A nanobody against a bacterial GIY-YIG nuclease family protein

The target is a bacterial protein of the GIY-YIG nuclease family, possibly a single domain of a longer chain. Its site spans several strands, a helix with the loop that follows it, and the amino terminus.

Target sequence: MARRFVGLTDDPARREQDHNNPKDWKQRTFATEDEARRWMKELLEDPEFETGAGDRGWRYGYTYTIRPWTRE

Starting nanobody, 115 residues: EVQLVESGGGLVQAGESLRLSCAASGSIDNFYSAGWYRQPPGKQREGVAAIYNDGTLRYAESVKGRFAISKANAKNTVYLQMNSLRPEDTAVYYCKVLDDLYTYWGQGTQVTVSS

Both chains are numbered sequentially, without an antibody numbering scheme. The target's strands present Arg4, Lys26 to Arg28 and Gly61 to Thr63. Its helix carries Trp39, Glu42, Leu43 and Glu45, and the loop runs from Asp46 to Phe49. All structures and binding verdicts here are computed, and none has been tested by experiment.

Every mutation is in the nanobody. Each design is made from and compared with the parent sequence, the best so far, and its mutations are discarded unless it becomes the new parent.

Design 1 combines p.Tyr32Asp, p.Tyr52Met and p.Leu101Asp. Tyr32 in CDR1 rests on target Met1, Arg4 and Phe49, while Tyr52 in CDR2 meets target Met1 and Glu48 and hydrogen-bonds to Asp46. Leu101 in CDR3 lies against target Lys26 to Arg28, Tyr62 and Thr63, its backbone bonded to Trp39. The design is predicted to bind far more weakly, and no reliable complex emerges. Burying a carboxylate at 101 could be costly, but the three mutations cannot be separated.

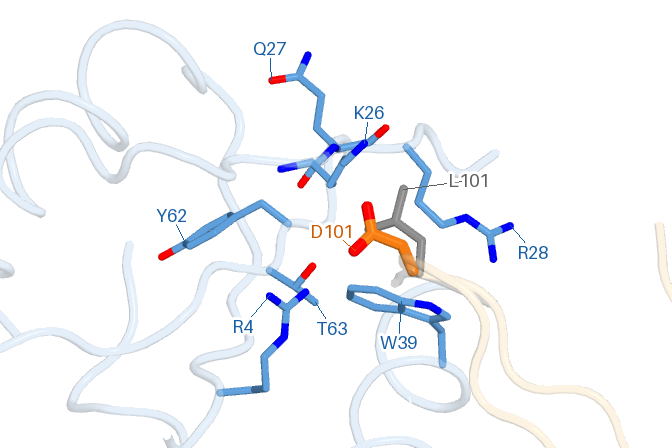
The p.Leu101Asp variant is laid onto the earlier pose near target Lys26, Trp39 and Tyr62, with the old side chain gray, the new one orange and target residues blue. In every panel, a dashed line is a polar contact in that particular model; some don't hold up in repeat predictions, and the text doesn't count them.

Design 2 carries p.Lys96Ser, at a CDR3 lysine that only grazes target Glu42 and Asp46. Predicted binding is essentially unchanged, and the parent sequence stays. Serine makes no lasting contact, which suggests that the lysine contributes little in this setting.

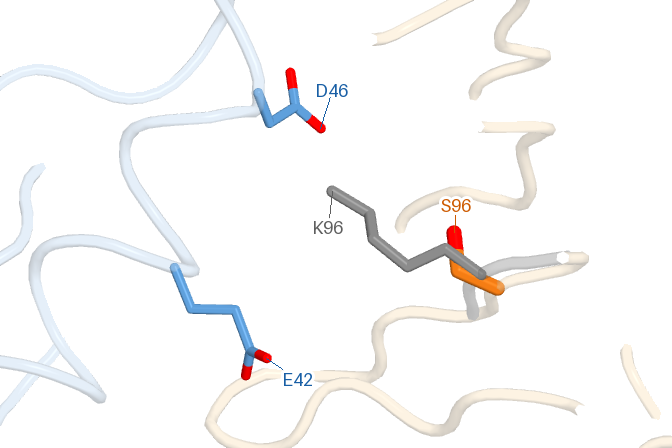
The p.Lys96Ser mutation is shown with target Glu42 and Asp46.

Design 3 introduces p.Tyr32Arg, replacing the ring that rests on target Met1, Arg4 and Phe49. It is predicted to bind more tightly and becomes the parent sequence. Arg32 forms a salt bridge with target Glu48, while the binder's Arg58 loses its own bridge to that residue and its Lys96 gains one to target Asp46. Pairing with the acidic loop may outweigh the repulsion from target Arg4, which Arg32 also touches.

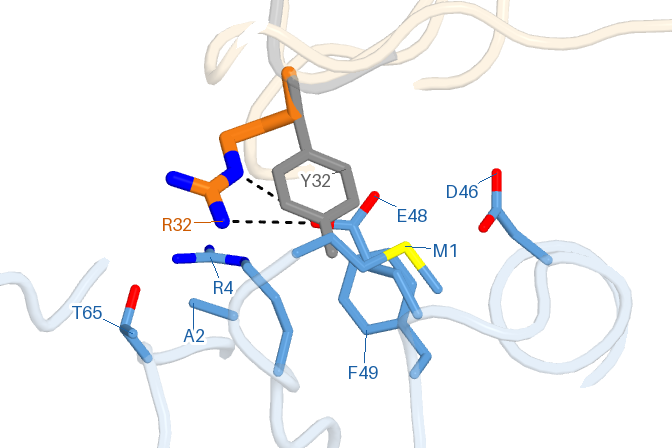
The p.Tyr32Arg mutation is shown among target Arg4, Asp46, Glu48 and Phe49.

Design 4 brings together p.Asn30Asp, p.Leu101Ile and p.Thr103Ile. Asn30 has no regular partner, Leu101 now meets target Lys26, Gln27 and Thr63 with its backbone bonded to Trp39, and Thr103 touches target Glu42. The design is predicted to bind far better, and the new parent sequence inherits all three mutations. Asp30 makes no stable contact. Ile101 keeps the old contacts and adds target Arg28, Trp39 and Tyr62, while Ile103 spreads over target Trp39, Glu42 and Leu43. Fuller burial of nonpolar surface is a likely reason, though no single mutation can be credited. The salt bridges of the binder's Arg32 and Lys96 disappear.

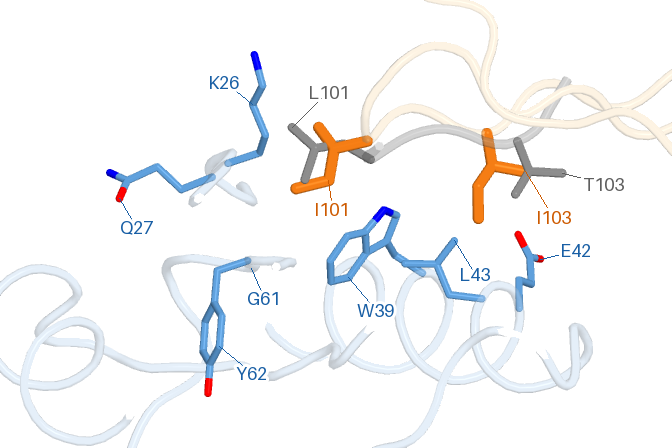
The p.Leu101Ile and p.Thr103Ile mutations are shown with target Lys26, Trp39, Leu43 and Tyr62.

Design 5 makes p.Arg58Leu, p.Leu98Asn and p.Tyr102Glu. Arg58 touches target Pro47, Leu98 sits on target Leu43 and Phe49, and Tyr102 lies along target Arg28. Together the mutations are expected to hurt greatly. All three new residues keep those neighbors, and Glu102 adds a salt bridge to Arg28. One possible cost is the polar amide of Asn98 against a hydrophobic patch.

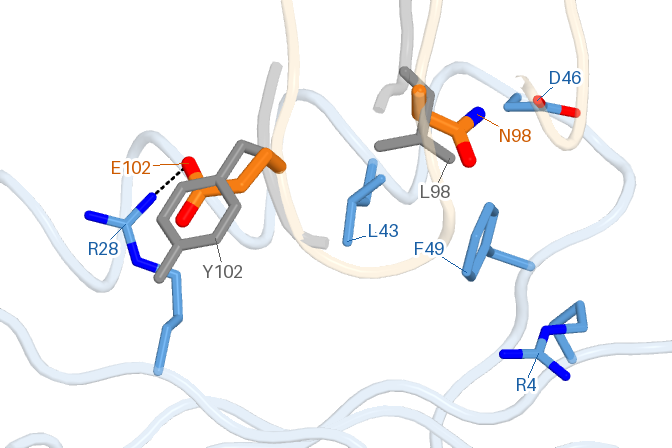
The p.Leu98Asn and p.Tyr102Glu mutations appear with target Arg28, Leu43 and Phe49.

Design 6 joins p.Asp54Asn, p.Ile101Thr and p.Tyr102Trp. Asp54 in CDR2 brushes target Met1, Ile101 nestles between the target's strands and Trp39, and Tyr102 covers target Arg28. Much weaker binding is predicted. Asn54 rests on Met1 and Trp102 on Arg28, but the smaller, more polar Thr101 loses target Gln27 and Tyr62. The nanobody also shifts, breaking the salt bridge from its framework Arg45 to target Glu45 and the hydrogen bond from its Tyr52 to target Asp46. These losses may all contribute.

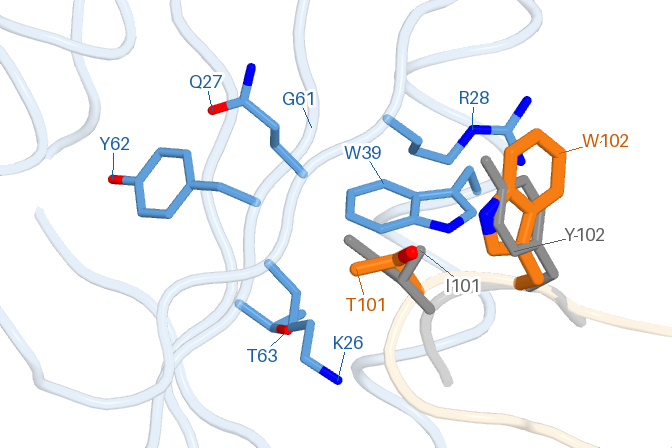
The p.Ile101Thr and p.Tyr102Trp mutations appear with target Gln27, Arg28, Trp39 and Tyr62.

Design 7 has only p.Ile101Phe, at the residue framed by target Lys26 to Arg28, Trp39, Tyr62 and Thr63. It is predicted to bind far worse, with no dependable placement on the target. Phenylalanine is still hydrophobic, so its size and rigid shape are the likely problem.

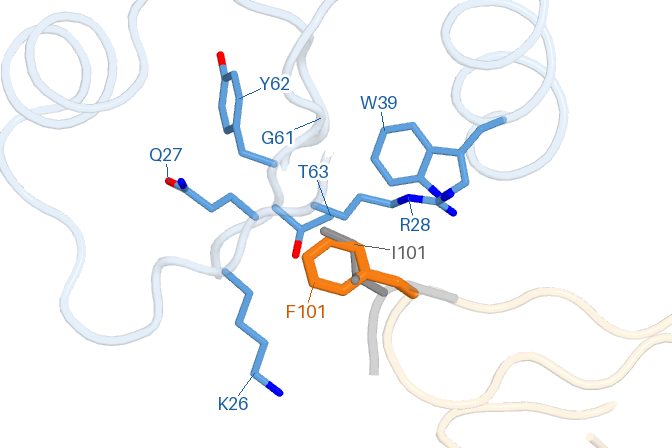
The p.Ile101Phe mutation is drawn with target Lys26, Trp39 and Tyr62.

Design 8 applies p.Tyr102Asp to the ring lying against target Arg28. The mutation is expected to hurt. Asp102 forms a salt bridge with the arginine but no longer lies against it. An ion pair, which must compete with water, apparently does not repay the lost aromatic contact.

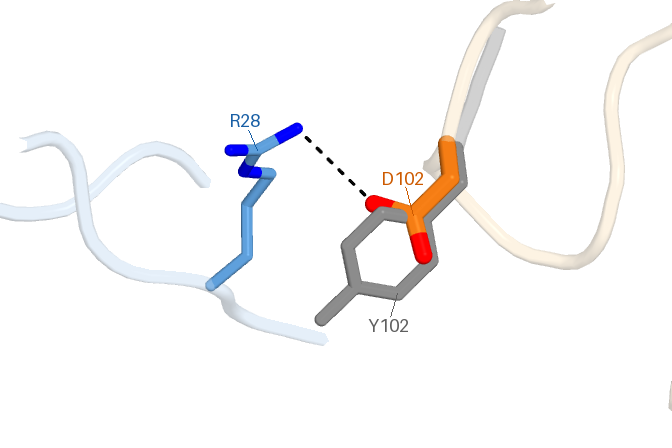
The p.Tyr102Asp mutation is drawn beside target Arg28.

Design 9 enlarges the same partner of target Arg28 through p.Tyr102Trp. This design is predicted to bind more weakly. Trp102 still rests on the arginine, and the binder's Arg32 regains its bridge to target Glu48, so the contacts do not explain the decline.

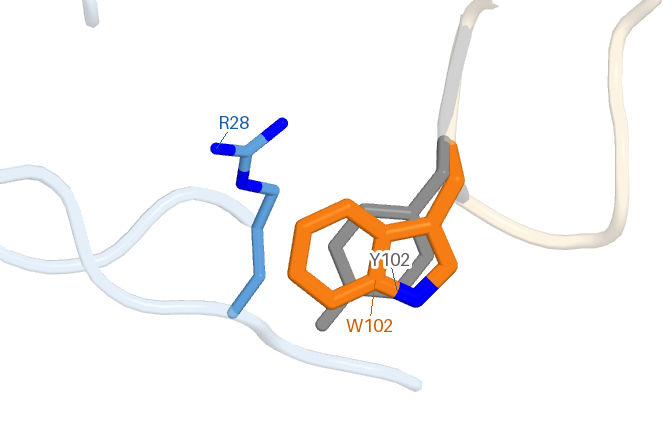
The p.Tyr102Trp mutation is drawn beside target Arg28.

Design 10 places p.Ile103Arg where isoleucine covers target Trp39, Glu42 and Leu43. Predicted binding is far worse, and the model settles on no trustworthy arrangement. Although Glu42 offers an opposite charge, a long, charged side chain probably suits the neighboring tryptophan and leucine poorly.

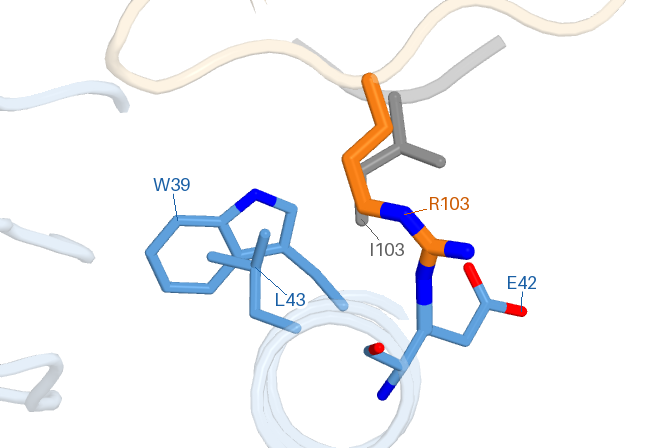
The p.Ile103Arg mutation is shown with target Trp39, Glu42 and Leu43.

Design 11 combines p.Arg58Tyr, p.Lys96Arg and p.Leu98Ile. Arg58 meets target Pro47, Lys96 now hydrogen-bonds to the backbone of target Glu42, and Leu98 covers target Leu43 and Phe49. The combination is predicted to bind worse. Ile98 keeps both partners and adds target Asp46, but Tyr58 loses contact and Arg96 only skims target Glu42 and Glu45. The binder's Arg45 salt bridge and Tyr52 hydrogen bond also vanish, so the cost may be spread across the interface.

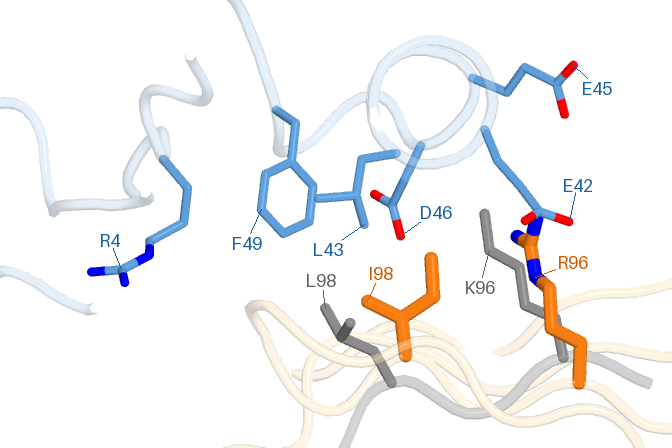
The p.Leu98Ile and p.Lys96Arg mutations are shown with target Glu42, Leu43, Asp46 and Phe49.

Design 12 carries p.Asp54Ser, p.Ile101Val and p.Tyr102Arg. The old residues respectively graze target Met1, sit between the target's strands and Trp39, and cover target Arg28. The set is expected to hurt severely. Ser54 hardly reaches the target, Val101 keeps its backbone bond but loses its packing against target Trp39 and Tyr62, and Arg102 brings positive charge close to Arg28. The nanobody shifts and again loses the Arg45 and Tyr52 polar bonds. Underfilling and repulsion are both plausible causes.

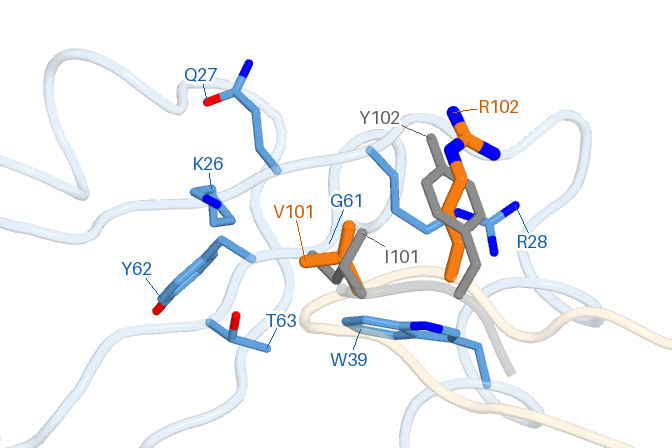
The p.Ile101Val and p.Tyr102Arg mutations appear with target Arg28, Trp39 and Tyr62.

Design 13 makes p.Leu98Phe, at the leucine on target Leu43 and Phe49. Weaker binding is predicted. Phe98 keeps both partners, but the binder's Lys96 and Trp105 lose contacts with target Glu42, and its Ile101 leaves target Thr63. The larger ring may displace its neighbors, a cost that new bonds from the binder's Asp100 to target Arg4 and Thr63 do not offset.

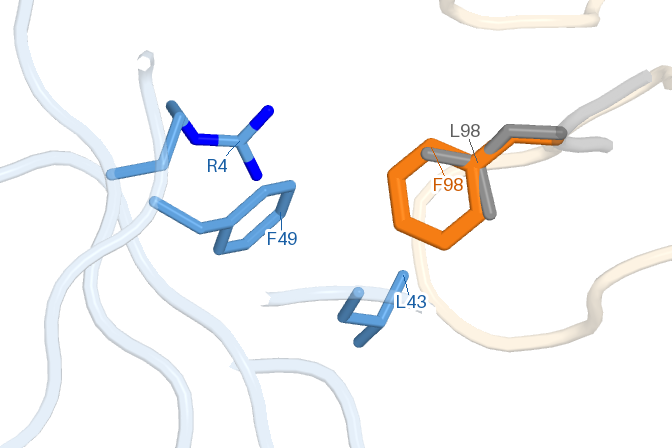
The p.Leu98Phe mutation appears with target Arg4, Leu43 and Phe49.

Design 14 introduces p.Asp54Ile, where aspartate makes only glancing contact with target Met1. It is predicted to bind much more weakly. Ile54 settles against target Glu48, and the binder's Tyr52 leaves target Met1 and Asp46 for Glu45 and Pro47. The binder's Arg45 loses its salt bridge too. Since the same losses accompany the replacements of Asp54 in designs 6 and 12, the aspartate may help position CDR2.

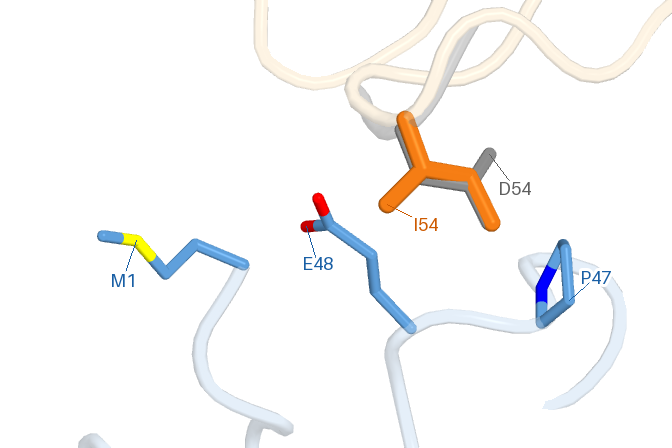
The p.Asp54Ile mutation is shown near target Met1, Pro47 and Glu48, with the old binder laid onto the new pose.

Design 15 applies p.Ile101Tyr to the residue lodged among target Lys26 to Arg28, Trp39, Tyr62 and Thr63. The predicted binding is far worse, and no credible complex forms. As with phenylalanine, the ring seems too bulky for this space.

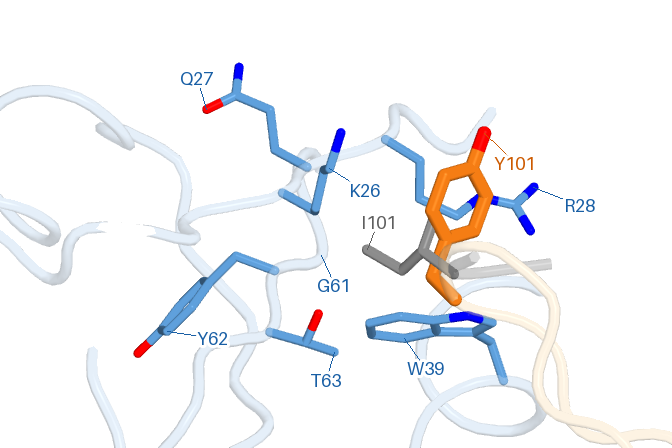
The p.Ile101Tyr mutation is drawn with target Lys26, Trp39 and Tyr62.

Design 16 joins p.Arg32Pro, p.Tyr52Thr and p.Thr56Ile. Arg32 lies near target Arg4, Tyr52 meets target Met1, Asp46 and Glu48, and Thr56 touches target Met1. The design is predicted to bind far worse. Pro32 and Ile56 find no consistent partner, and Thr52 only brushes Glu48. Losing the tyrosine's broad surface and hydrogen bond is a reasonable explanation, though proline could also distort CDR1.

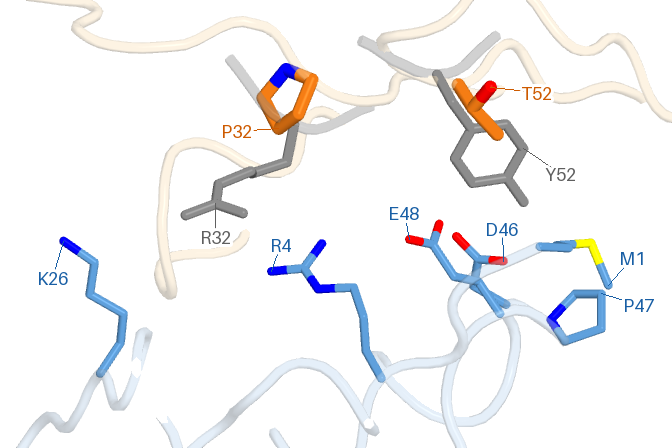
The p.Tyr52Thr and p.Arg32Pro mutations are drawn with target Met1, Arg4, Asp46 and Glu48.

Design 17 combines p.Arg32Leu, p.Asp54Tyr and p.Asp100Met, at residues beside target Arg4, Met1 and Lys26 respectively. These mutations are expected to hurt. Leu32 rests on Arg4, Tyr54 hydrogen-bonds to target Ala2 and Glu48, and Met100 reaches target Arg4, Thr63 and Tyr64. The new contacts apparently fail to compensate for the binder's Arg45 salt bridge and Tyr52 hydrogen bond, both lost once more.

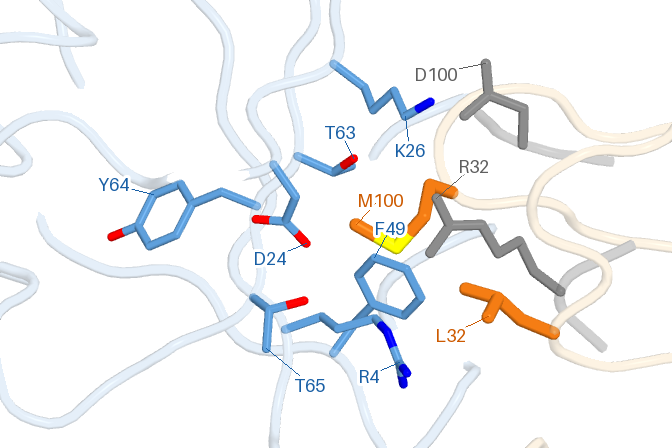
The p.Asp100Met and p.Arg32Leu mutations are shown with target Arg4, Lys26, Thr63 and Tyr64.

Design 18 makes p.Arg32Glu, p.Lys96Asn and p.Tyr102Glu. Arg32 is close to target Arg4, Lys96 bonds to the backbone of target Glu42, and Tyr102 lies on target Arg28. A large loss of binding is predicted. Glu32 and Glu102 form salt bridges with target Lys26 and Arg28, and Asn96 hydrogen-bonds to target Asp46. However, the ring at 102 is gone and the binder's Ile103 leaves target Trp39, suggesting again that ion pairs are a poor exchange for close packing.

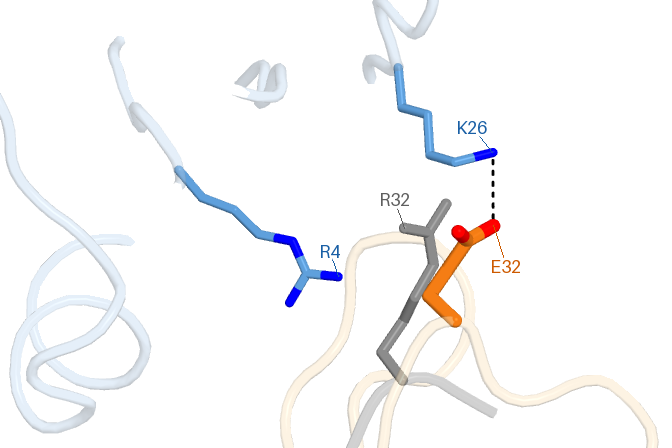
The p.Arg32Glu mutation is shown with target Arg4 and Lys26.

Design 19 carries p.Leu98Gln alone, at the contact with target Leu43 and Phe49. It is predicted to bind far more weakly. Gln98 only skims these residues and target Asp46, and new salt bridges from the binder's Arg32 and Asp100 do not rescue it. In keeping with the asparagine of design 5, a polar amide seems ill suited to this hydrophobic patch.

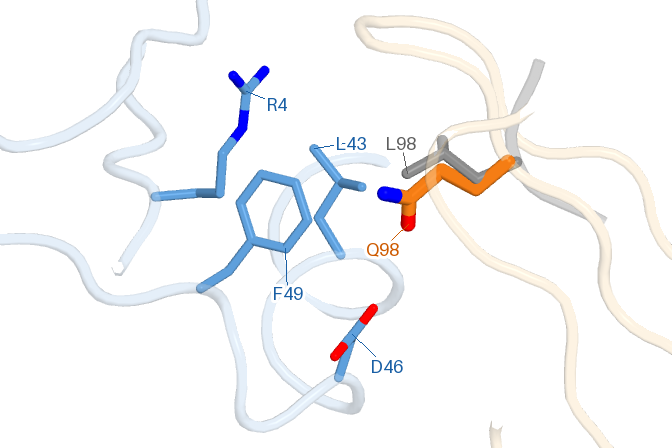
The p.Leu98Gln mutation is shown with target Leu43, Asp46 and Phe49.

The best overall is design 4, which carries p.Asn30Asp, p.Tyr32Arg, p.Leu101Ile and p.Thr103Ile. It is predicted to bind far more tightly than the starting nanobody, with a confidently modelled interface.

Final sequence: EVQLVESGGGLVQAGESLRLSCAASGSIDDFRSAGWYRQPPGKQREGVAAIYNDGTLRYAESVKGRFAISKANAKNTVYLQMNSLRPEDTAVYYCKVLDDIYIYWGQGTQVTVSS

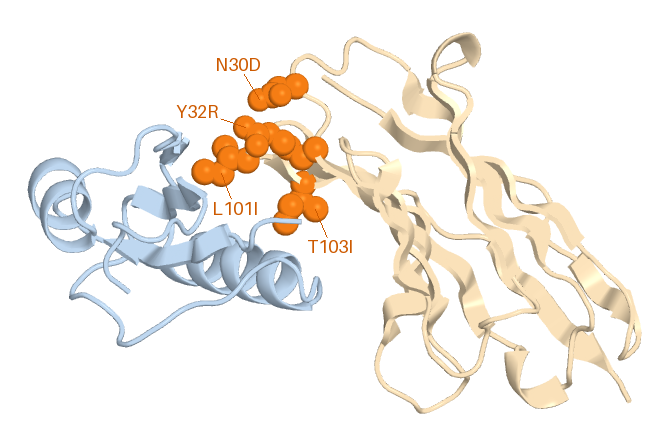
The final complex has the target in pale blue, the binder in pale orange and the side chains that differ from the start as orange spheres.

For this target, the predictions favor a CDR3 with closely fitted hydrophobic side chains: leucine at 98 on target Leu43 and Phe49, isoleucine at 101 between the strands and Trp39, and isoleucine at 103 on the helix. Tyrosine is preferred at 102, against target Arg28. Around this core they favor Tyr52 bonded to target Asp46, Asp54 nearby, and framework Arg45 paired with target Glu45. Arginine outperforms the original tyrosine at 32, although its salt bridge comes and goes.

The predictions disfavor aromatic rings at 98 and 101, a polar amide at 98, arginine at 103, and aspartate or tryptophan at 102. Smaller residues at 101 also fare poorly, though they appear only alongside other mutations. Above all, the predictions favor preserving the nonpolar fit over trading it for extra salt bridges.